User: What surface does this 64-residue minibinder cover? Its target is 1-(5-phosphoribosyl)-5-[(5-phosphoribosylamino)methylideneamino] imidazole-4-carboxamide isomerase from a Solirubrobacterales bacterium.

Target sequence: MILYPAIDIRDGRAVRLIKGDYGRETRYDDDPVDAARRWTGDGADFLHVVDLDGARAGRPVNLESIRRIAEAVEAPVEVGGGLRSDDAVRELIEAGAARAVIGTAALMDPAFLDRVIAEHGPGSVVVSVDARGGDVSLAGWTESSGVDVADAVTDLTRRGVERFLYTPIEVDGTMEGPNLPELQRVAAATEAEVIASGGIGELRHLEDLAEAAPPNVEGVIVGRALYERRFTVQEAIRVLAGRDRADGGDG

Starting binder: MKVEAIFTDGRIEFYVDGELKLSGPLKTPEDFYDLFGKLPNLSDEARFDLLRQYYSWVKRRRSQ

The predicted pose of the binder on its target:
């Protein structure tokens, strides 16, 4: 299982939003490039980057920071925030991102999703589904939608999506542990790869995930816990590697 | 803006402010997404409202 250290960018700086609220943030005061070099220097093989200004604006805003990250490290980078048009996705890939992370636009504009997959290949696309109470959440996370997340994931898989990012809003940024039952339900709804996100606060949470996650849960995003030094990148990688697919059978 | 999906024997109709904008067969989930993807000039809220209506209809059919 792969560790994805998270870098959230606002105003060109690495930050963390409290429960997704743009008015409530913790600033880590790192240049995003410094965070990228730290995490990859500590052994991370992939980075997860969010352009928070882009997410708010509905278009990329921090492409220069993203380009600087991609140039500074050898690890591939996936990037989300404001990816709602063909041009936005092209600009991101040209800046050096290995994957575009597309949010609710994947459900809201099926023709856009189809064009992105056709132009860049399904390996360049991650569809992010945020959920509350098992229902897909619209940006702003204010109300339950009635759109079951497992049903949405099944339908998006039929349209050619090969990788999802699943974030249960109830645990995002809390460090109180992952929502394992919902992750299991979402992973069972698709043969696509799933990246888990939200609730990681200590190594035991990663051990629980490695033991309980279905085989197609390929990785986990960790943000706040790494910045607060609850554990190291090396410790996280060791736990996730030693627990792959319920003891891996051989070791 | 008021959006409405109406489901009738194997078909779907999309209305915007009481005006029919598109209709077509509804035999598979792909039929929904293909027709839905052709709807022009809707806000994100209106599009999500149509998605809610579709998934609500899917759930009702499962429970029958």
């Amino acid at each position: 299982m792969i560790l994805y250290p998270a870098i959230d960018i606002r105003d060109g700086r690495a930050v963390r939003l409290i429960k997704g609220d743009y008015g409530r943030e913790t600033r880590y005061d790192d240049d995003p490039v410094d965070a990228a070099r730290r995490w990859t220097g500590d052994g991370a093989d992939f980075l997860h980057v969010v352009d928070l200004d882009g997410a708010r604006a509905g278009r990329p805003v921090n492409l220069e920071s993203i380009r600087r990250i991609a140039e500074a490290v050898e690890a591939p980078v996936e990037v989300g925030g404001g990816l709602r048009s063909d041009d936005a996705v092209r600009e991101l890939i040209e800046a050096g991102a290995a994957r575009a992370v597309i949010g609710t636009a994947a459900l809201m504009d099926p023709a856009f999703l189809d064009r992105v997959i056709a132009e860049h290949g399904p390996g360049s696309v991650v569809v992010s589904v945020d959920a509350r109470g098992g229902d897909v959440s619209l940006a702003g996370w204010t109300e339950s939608s009635g759109v079951d997340v497992a049903d949405a994931v099944t339908d998006l898989t039929r349209r050619g999506v090969e990788r999802f990012l699943y974030t249960p809003i109830e645990v995002d940024g809390t460090m109180e542990g992952p929502n394992l039952p919902e992750l299991q339900r979402v992973a069972a709804a698709t043969e696509a790869e799933v990246i888990a996100s939200g609730g990681i606060g200590e190594l035991r949470h990663l051990e629980d995930l490695a033991e309980a996650a279905p085989p197609n849960v390929e990785g986990v995003i960790v943000g706040r816990a790494l910045y607060e030094r609850r554990f190291t990148v090396q410790e996280a990688i060791r736990v996730l590697a030693g627990r792959d697919r319920a003891d891996g059978g051989d070791g | 803006m008021k959006v409405e999906a109406i489901f009738t024997d194997g078909r779907i109709e999309f209305y915007v402010d009481g005006e029919l904008k598109l209709s077509g067969p509804l035999k598979t989930p792909e039929d929904f997404y293909d027709l839905f993807g052709k709807l022009p000039n809707l806000s994100d809220e209106a599009r999500f409202d149509l998605l809610r209506q579709y998934y609500s209809w899917v759930k009702r059919r499962r429970s029958q």

Advisor: Its two helices cover a hydrophobic patch around the target's Leu107, Met108 and Pro110, loops running from Leu138 to Val147, and a charged helix bearing Asp151, Asp155, Arg158 and Arg159. Every structure and binding outcome here is computed, with no experimental measurement behind it.

Residues numbered up to 64 in this discussion are the binder's, and higher ones are the target's. Each variant is compared with the parent, the best design so far.

User: What happens with tyrosine in place of Phe36 and isoleucine in place of Arg47?

Advisor: Both original residues lie against the target's Met108. Phe36 also touches Pro110, and Arg47 hydrogen-bonds to the Met108 backbone. The variant is a large predicted loss. Tyr36 gains a hydrogen bond to the Leu107 backbone but leaves Met108, as does Phe48, and Ile47 cannot make arginine's bond. A looser grip on Met108 may be the cause.

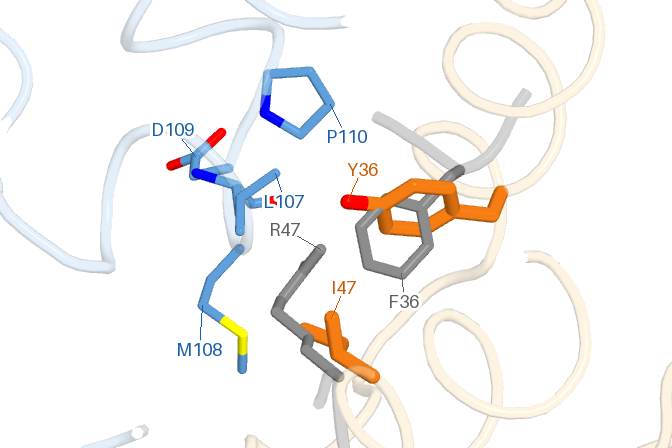
Tyrosine in place of Phe36 and isoleucine in place of Arg47, near Leu107 to Pro110, with old side chains gray, new ones orange and target residues blue. Each close-up shows one of several predicted models, with close polar atoms joined by dashes; only those that persist from model to model count as bonds in the text.

User: And asparagine in place of Phe36, alone?

Advisor: This replaces the ring against Met108 and Pro110, and predicted affinity decreases sharply. No reliable bound structure emerges, but a small polar amide probably covers this hydrophobic patch poorly.

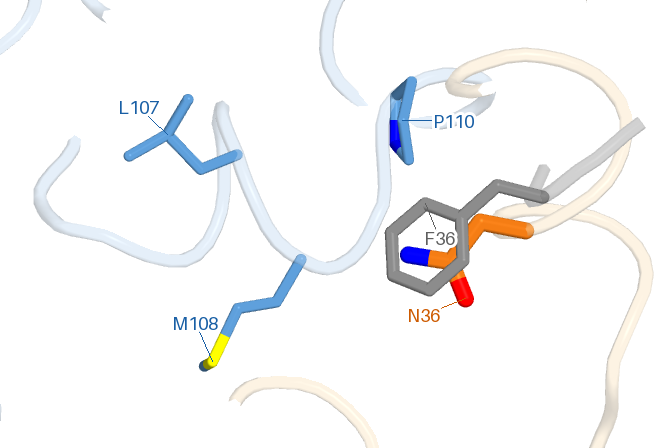
Asparagine in place of Phe36, near Leu107, Met108 and Pro110.

User: What about histidine in place of Tyr54?

Advisor: Tyr54, in the second helix, only grazes the target's Asp155. The variant is expected to be a much weaker binder, and its placement is uncertain. That faint contact doesn't explain the result; perhaps the tyrosine supports the binder's own fold.

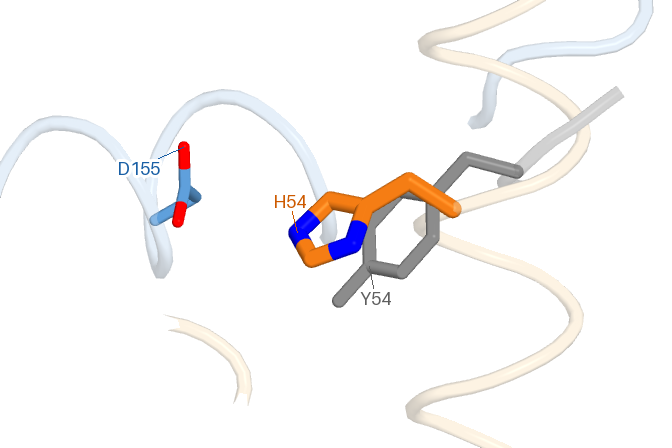
Histidine in place of Tyr54, near Asp155.

User: How does asparagine in place of Glu30 fare, with glutamate in place of Arg60?

Advisor: Glu30, in the first helix, brushes the target's Arg158, while Arg60 has no lasting contact. The pair outperforms in silico and becomes the parent. Asn30 hydrogen-bonds to Arg159 and Glu60 stays clear of the target. The new bond is a plausible reason, though neither mutation is tested alone.

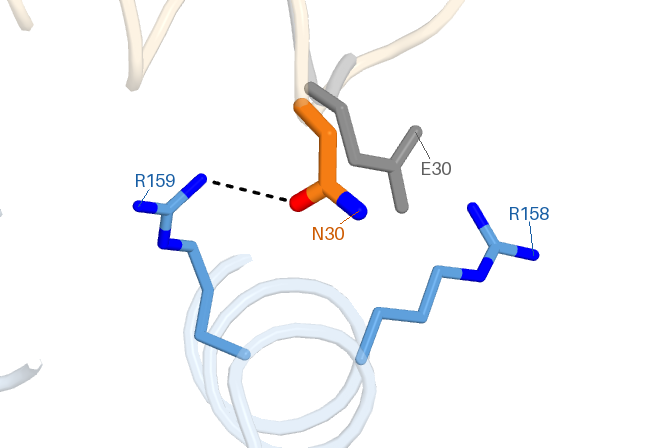
Asparagine in place of Glu30, near Arg158 and Arg159.

User: Consider tryptophan in place of Gly37, tyrosine in place of Phe48 and lysine in place of Arg62.

Advisor: Gly37 skims the target's Pro110 and Ala111, Phe48 nestles among Met108, Leu138, Trp141 and Ser145, and Arg62 forms a salt bridge with Asp151. The predicted loss is large, with no dependable binding geometry. Tryptophan may not fit where glycine sat, but any of the three could contribute.

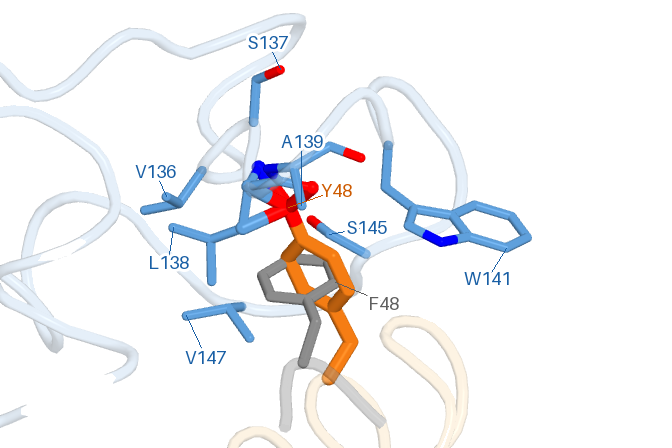
Tyrosine in place of Phe48, near Leu138, Trp141, Ser145 and Val147.

User: What does phenylalanine in place of Tyr33 do?

Advisor: Tyr33 rests against the target's Leu107, Pro110, Asp155 and Arg159. Predicted affinity increases, and this mutation joins the parent. Phe33 keeps those neighbors, and the binder's Tyr55 now also leans on Asp155. The hydroxyl may have cost more to bury than it repaid.

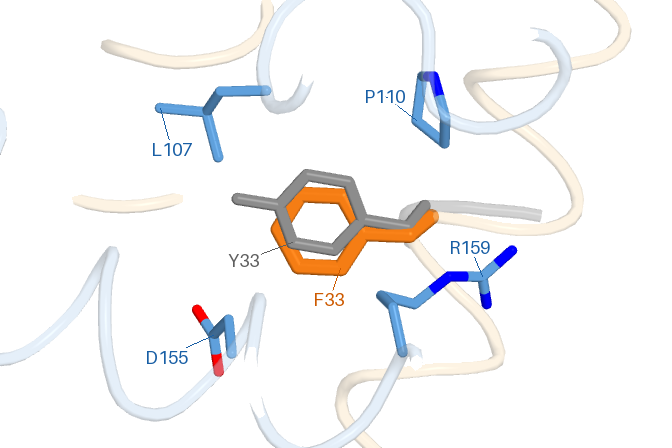
Phenylalanine in place of Tyr33, near Leu107, Pro110, Asp155 and Arg159.

User: And serine in place of Asp49?

Advisor: Asp49 is in the second helix, without a stable target contact. Predicted affinity is essentially unchanged, so the parent stays. Serine makes no contact either, which probably explains the indifference.

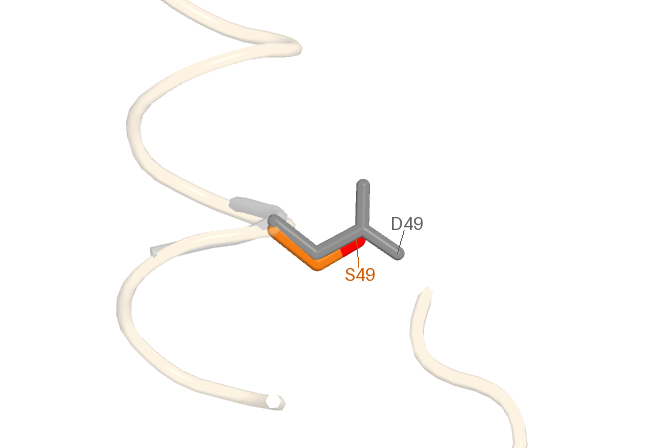
Serine in place of Asp49, with no target residue close enough to draw.

User: What about aspartate in place of Thr28?

Advisor: Thr28 sits in a loop and doesn't engage the target. The variant performs about level in silico and is not kept. The added charge finds no partner across the interface.

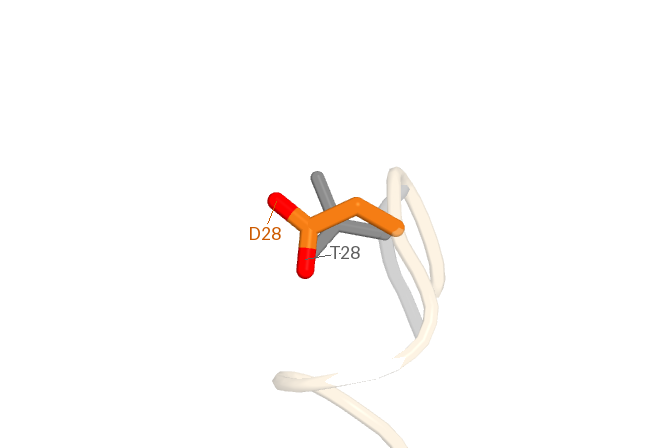
Aspartate in place of Thr28, with no target residue in drawing range.

User: Suppose we have tyrosine in place of Phe33 and glutamate in place of Asp44.

Advisor: Phe33 touches Leu107, Pro110, Asp155 and Arg159, while Asp44 pairs with the target's Arg84 and contacts Met108. The variant underperforms badly in silico. Tyr33 keeps the same neighbors and Glu44 keeps the salt bridge, but both Glu44 and Leu51 lose Met108. Restoring the hydroxyl undoes an earlier predicted gain, and uncovering Met108 may add to the cost.

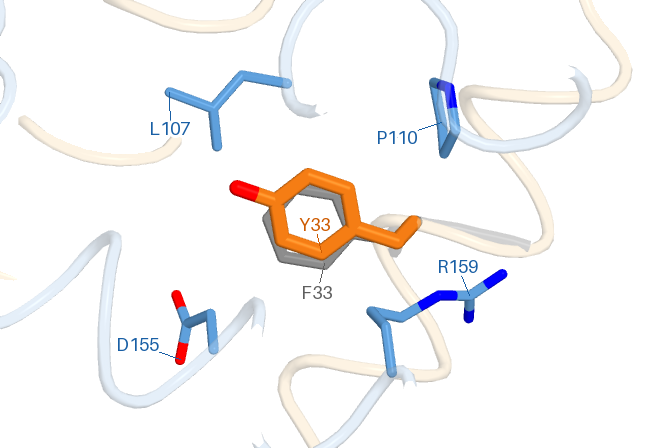
Tyrosine in place of Phe33, near Leu107, Pro110, Asp155 and Arg159.

User: How about isoleucine in place of Pro29, methionine in place of Arg47 and glutamate in place of Lys59?

Advisor: Pro29 touches the target's Arg158, while Arg47 and Lys59 hydrogen-bond to the backbones of Met108 and Gly146, respectively. This is expected to be a far weaker binder, and it has no trustworthy docked structure. Neither methionine nor glutamate can donate those side-chain bonds, which may matter.

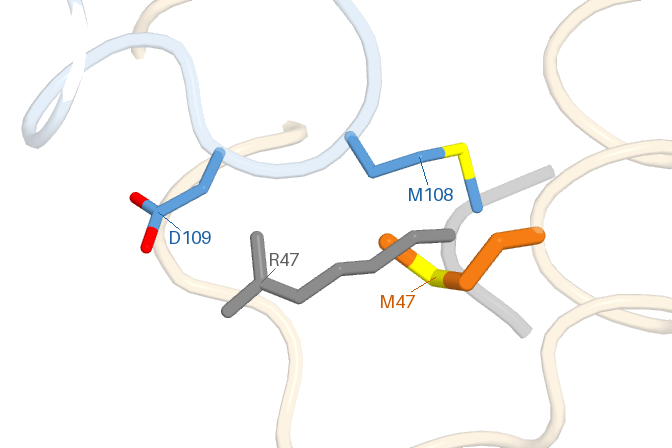
Methionine in place of Arg47, near Met108 and Asp109.

User: And aspartate in place of Asn30, tryptophan in place of Arg47 and leucine in place of Arg52?

Advisor: Asn30 hydrogen-bonds to the target's Arg159, Arg47 to the Met108 backbone and Arg52 to the Ser145 backbone. Predicted affinity decreases steeply. The model cannot place the binder with confidence, so disruption of these polar anchors is only a possible explanation.

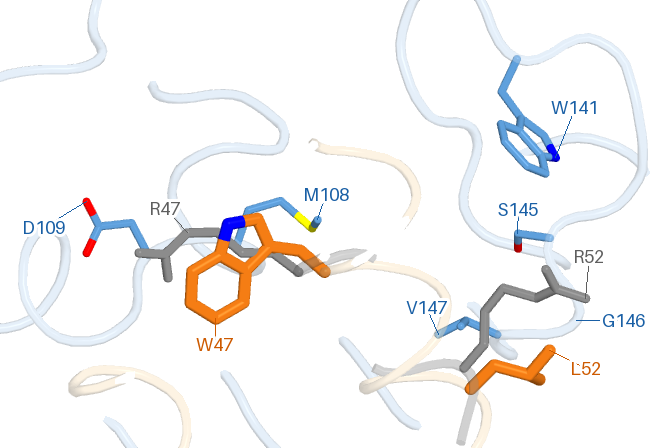
Leucine in place of Arg52 and tryptophan in place of Arg47, near Met108, Asp109, Trp141 and Ser145.

User: What comes of isoleucine in place of Pro29, lysine in place of Arg47 and tyrosine in place of Phe48?

Advisor: Pro29 meets Arg158, Arg47 bonds to the Met108 backbone, and Phe48 spans Met108 and the target's loops. The result is a large predicted loss. Ile29 makes only glancing contact, and Lys47 lacks the backbone bond despite its positive charge. Tyr48 bonds to the Ser145 backbone but leaves Met108, Trp141 and Val147. Asn30 and Lys59 also lose hydrogen bonds, suggesting a wider disturbance.

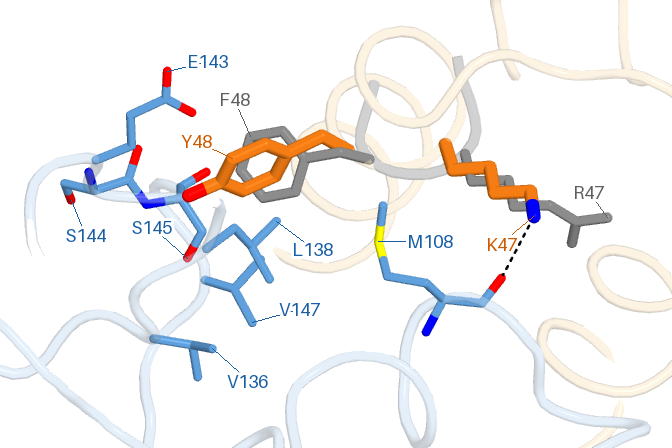
Tyrosine in place of Phe48 and lysine in place of Arg47, near Met108, Leu138 and Ser145.

User: What about alanine in place of Ser23 with isoleucine in place of Phe48?

Advisor: Ser23 is on a strand with no regular target contact, whereas Phe48 touches Met108, Leu138, Trp141, Ser145 and Val147. Predicted affinity holds about steady, and the parent remains. Ala23 stays out of contact. Ile48 retains Met108, Leu138 and Trp141, apparently the important part of the pocket.

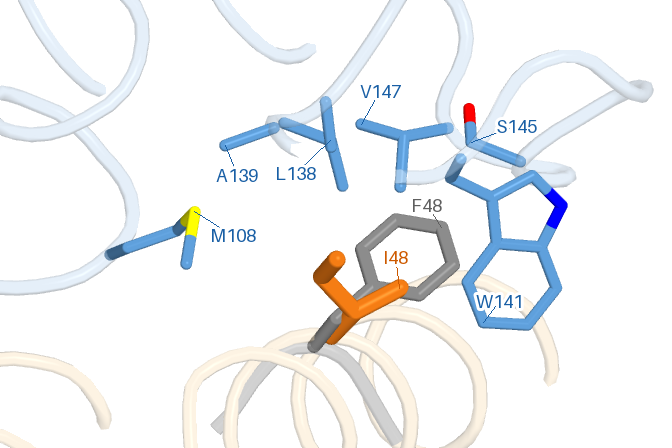
Isoleucine in place of Phe48, near Met108, Leu138 and Trp141.

User: Take leucine in place of Phe14, serine in place of Pro29 and threonine in place of Ser43.

Advisor: Of these, only Pro29 consistently touches the target, at Arg158. The variant is expected to be a stronger binder, and all three mutations enter the parent. Ser29 hydrogen-bonds to Asp155 and Arg158, and the Asn30 backbone gains a bond to Arg159, although Asp44 loses its bridge to Arg84 and Phe33 leaves Asp155. Serine's hydroxyl seems to suit this charged helix, but Leu14 and Thr43, still out of contact, could help indirectly.

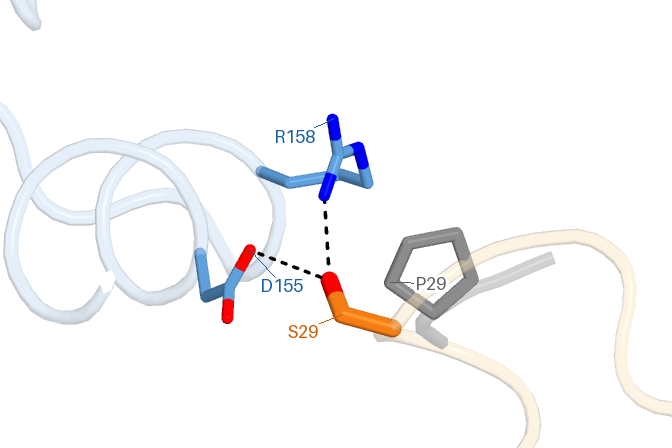
Serine in place of Pro29, near Asp155 and Arg158.

User: And tryptophan in place of Leu51, phenylalanine in place of Tyr55 and tyrosine in place of Arg62?

Advisor: Leu51 covers the target's Leu107 and Met108, Tyr55 lies on Val147 and hydrogen-bonds to Asp155, and Arg62 pairs with Asp151. The variant underperforms heavily in silico, with no convincing bound arrangement. Crowding at position 51 and the removal of polar links to both aspartates are plausible causes.

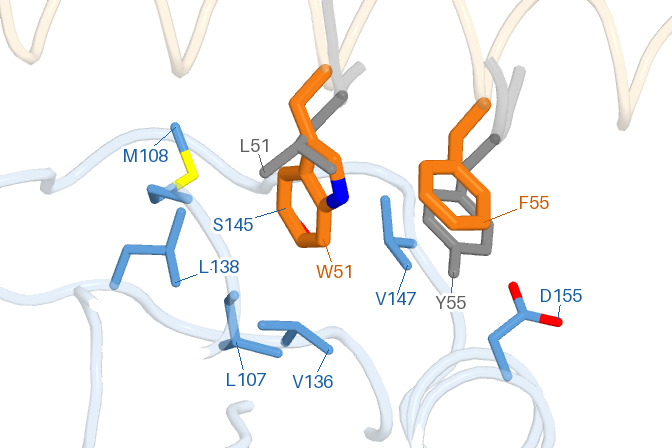
Tryptophan in place of Leu51 and phenylalanine in place of Tyr55, near Leu107, Met108, Val147 and Asp155.

User: How does glutamine in place of Arg47 do, with tyrosine in place of both Phe48 and Arg52?

Advisor: In this parent, Arg47 holds the Met108 backbone and pairs with the target's Asp109, Phe48 fills its pocket, and Arg52 pairs with Glu143. Predicted affinity decreases greatly. Gln47 keeps the backbone bond, but both salt bridges vanish. Tyr52 rests on Ser145 and Gly146, while Tyr48 bonds to the loop backbone and again leaves Met108. The new contacts apparently cannot replace the lost ones.

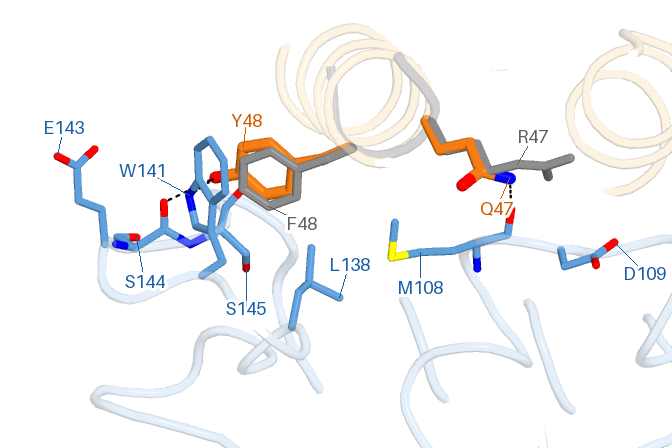
Tyrosine in place of Phe48 and glutamine in place of Arg47, near Met108, Asp109, Ser144 and Ser145.

User: What about isoleucine in place of Phe48 by itself?

Advisor: Phe48 now touches Met108, Leu138, Trp141, Glu143 and Ser145. There is no clear predicted gain or loss, so phenylalanine stays. Ile48 keeps the hydrophobic neighbors, and Asp44 regains its bridge to Arg84. An aromatic ring seems optional here.

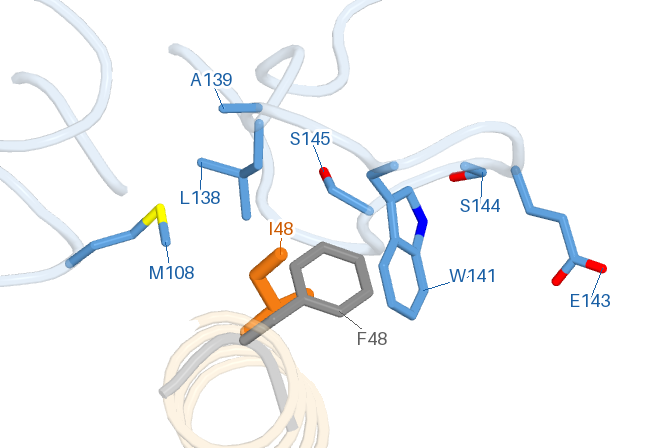
Isoleucine in place of Phe48, near Met108, Leu138, Trp141 and Glu143.

User: And isoleucine in place of Phe36, leucine in place of Val58 and lysine in place of Arg62?

Advisor: Phe36 covers Met108 and Pro110, Val58 grazes the target's Asp151, and Arg62 pairs with that aspartate. This variant is expected to be a weaker binder. Lys62 preserves the salt bridge and Leu58 has no steady contact. Ile36 reaches only Pro110, and Asn30 loses a bond to the Arg158 backbone. Reduced coverage of Met108 may again contribute.

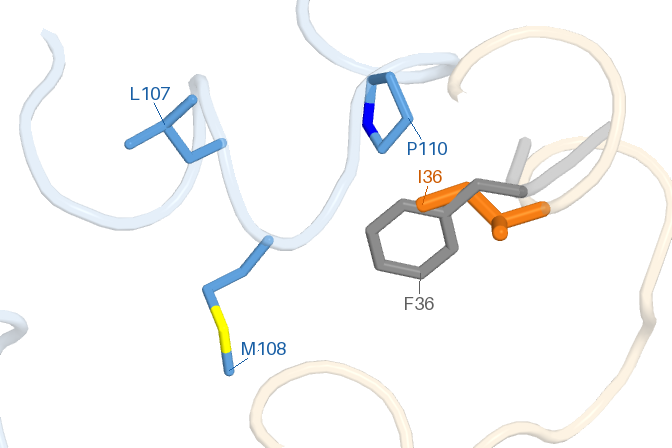
Isoleucine in place of Phe36, near Leu107, Met108 and Pro110.

User: Which design comes out best overall?

Advisor: The parent carrying Leu14, Ser29, Asn30, Phe33, Thr43 and Glu60. It is a large predicted gain over the start, with a confidently modelled interface.

Its sequence: MKVEAIFTDGRIELYVDGELKLSGPLKTSNDFFDLFGKLPNLTDEARFDLLRQYYSWVKERRSQ

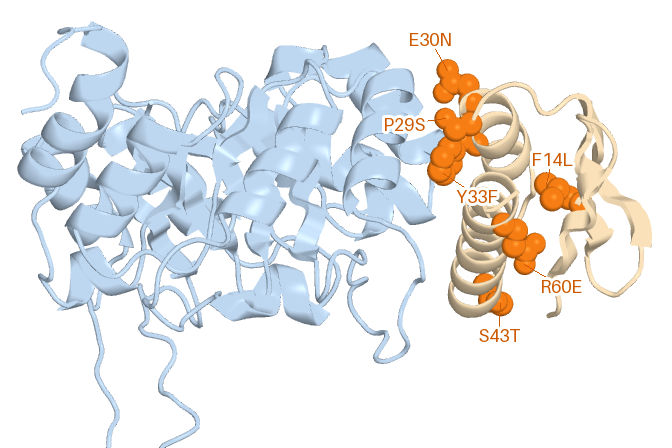
The final complex, with the target pale blue, the binder pale orange and side chains that differ from the start as orange spheres.

User: So what does this target want from a binder?

Advisor: The predictions favor hydrophobic cover over the target's Leu107, Met108 and Pro110, supplied by the binder's Phe33, Phe36 and Leu51. Position 48 takes phenylalanine or isoleucine against Met108, Leu138 and Trp141.

Around that center, they favor small polar side chains, Ser29 and Asn30, facing Asp155, Arg158 and Arg159. The best design also keeps Asp34 paired with Arg159, Tyr55 bonded to Asp155, and positive residues facing acidic ones: Arg47 with Asp109, Arg52 with Glu143, Lys59 with Asp135 and Arg62 with Asp151.

They disfavor tyrosine at 33, asparagine at 36 and histidine at 54. Tyrosine at 36 or 48 and replacements for Arg47 also look worth avoiding, though those appear only alongside other mutations. Above all, the predictions favor keeping Met108 covered, even over gaining a hydrogen bond nearby.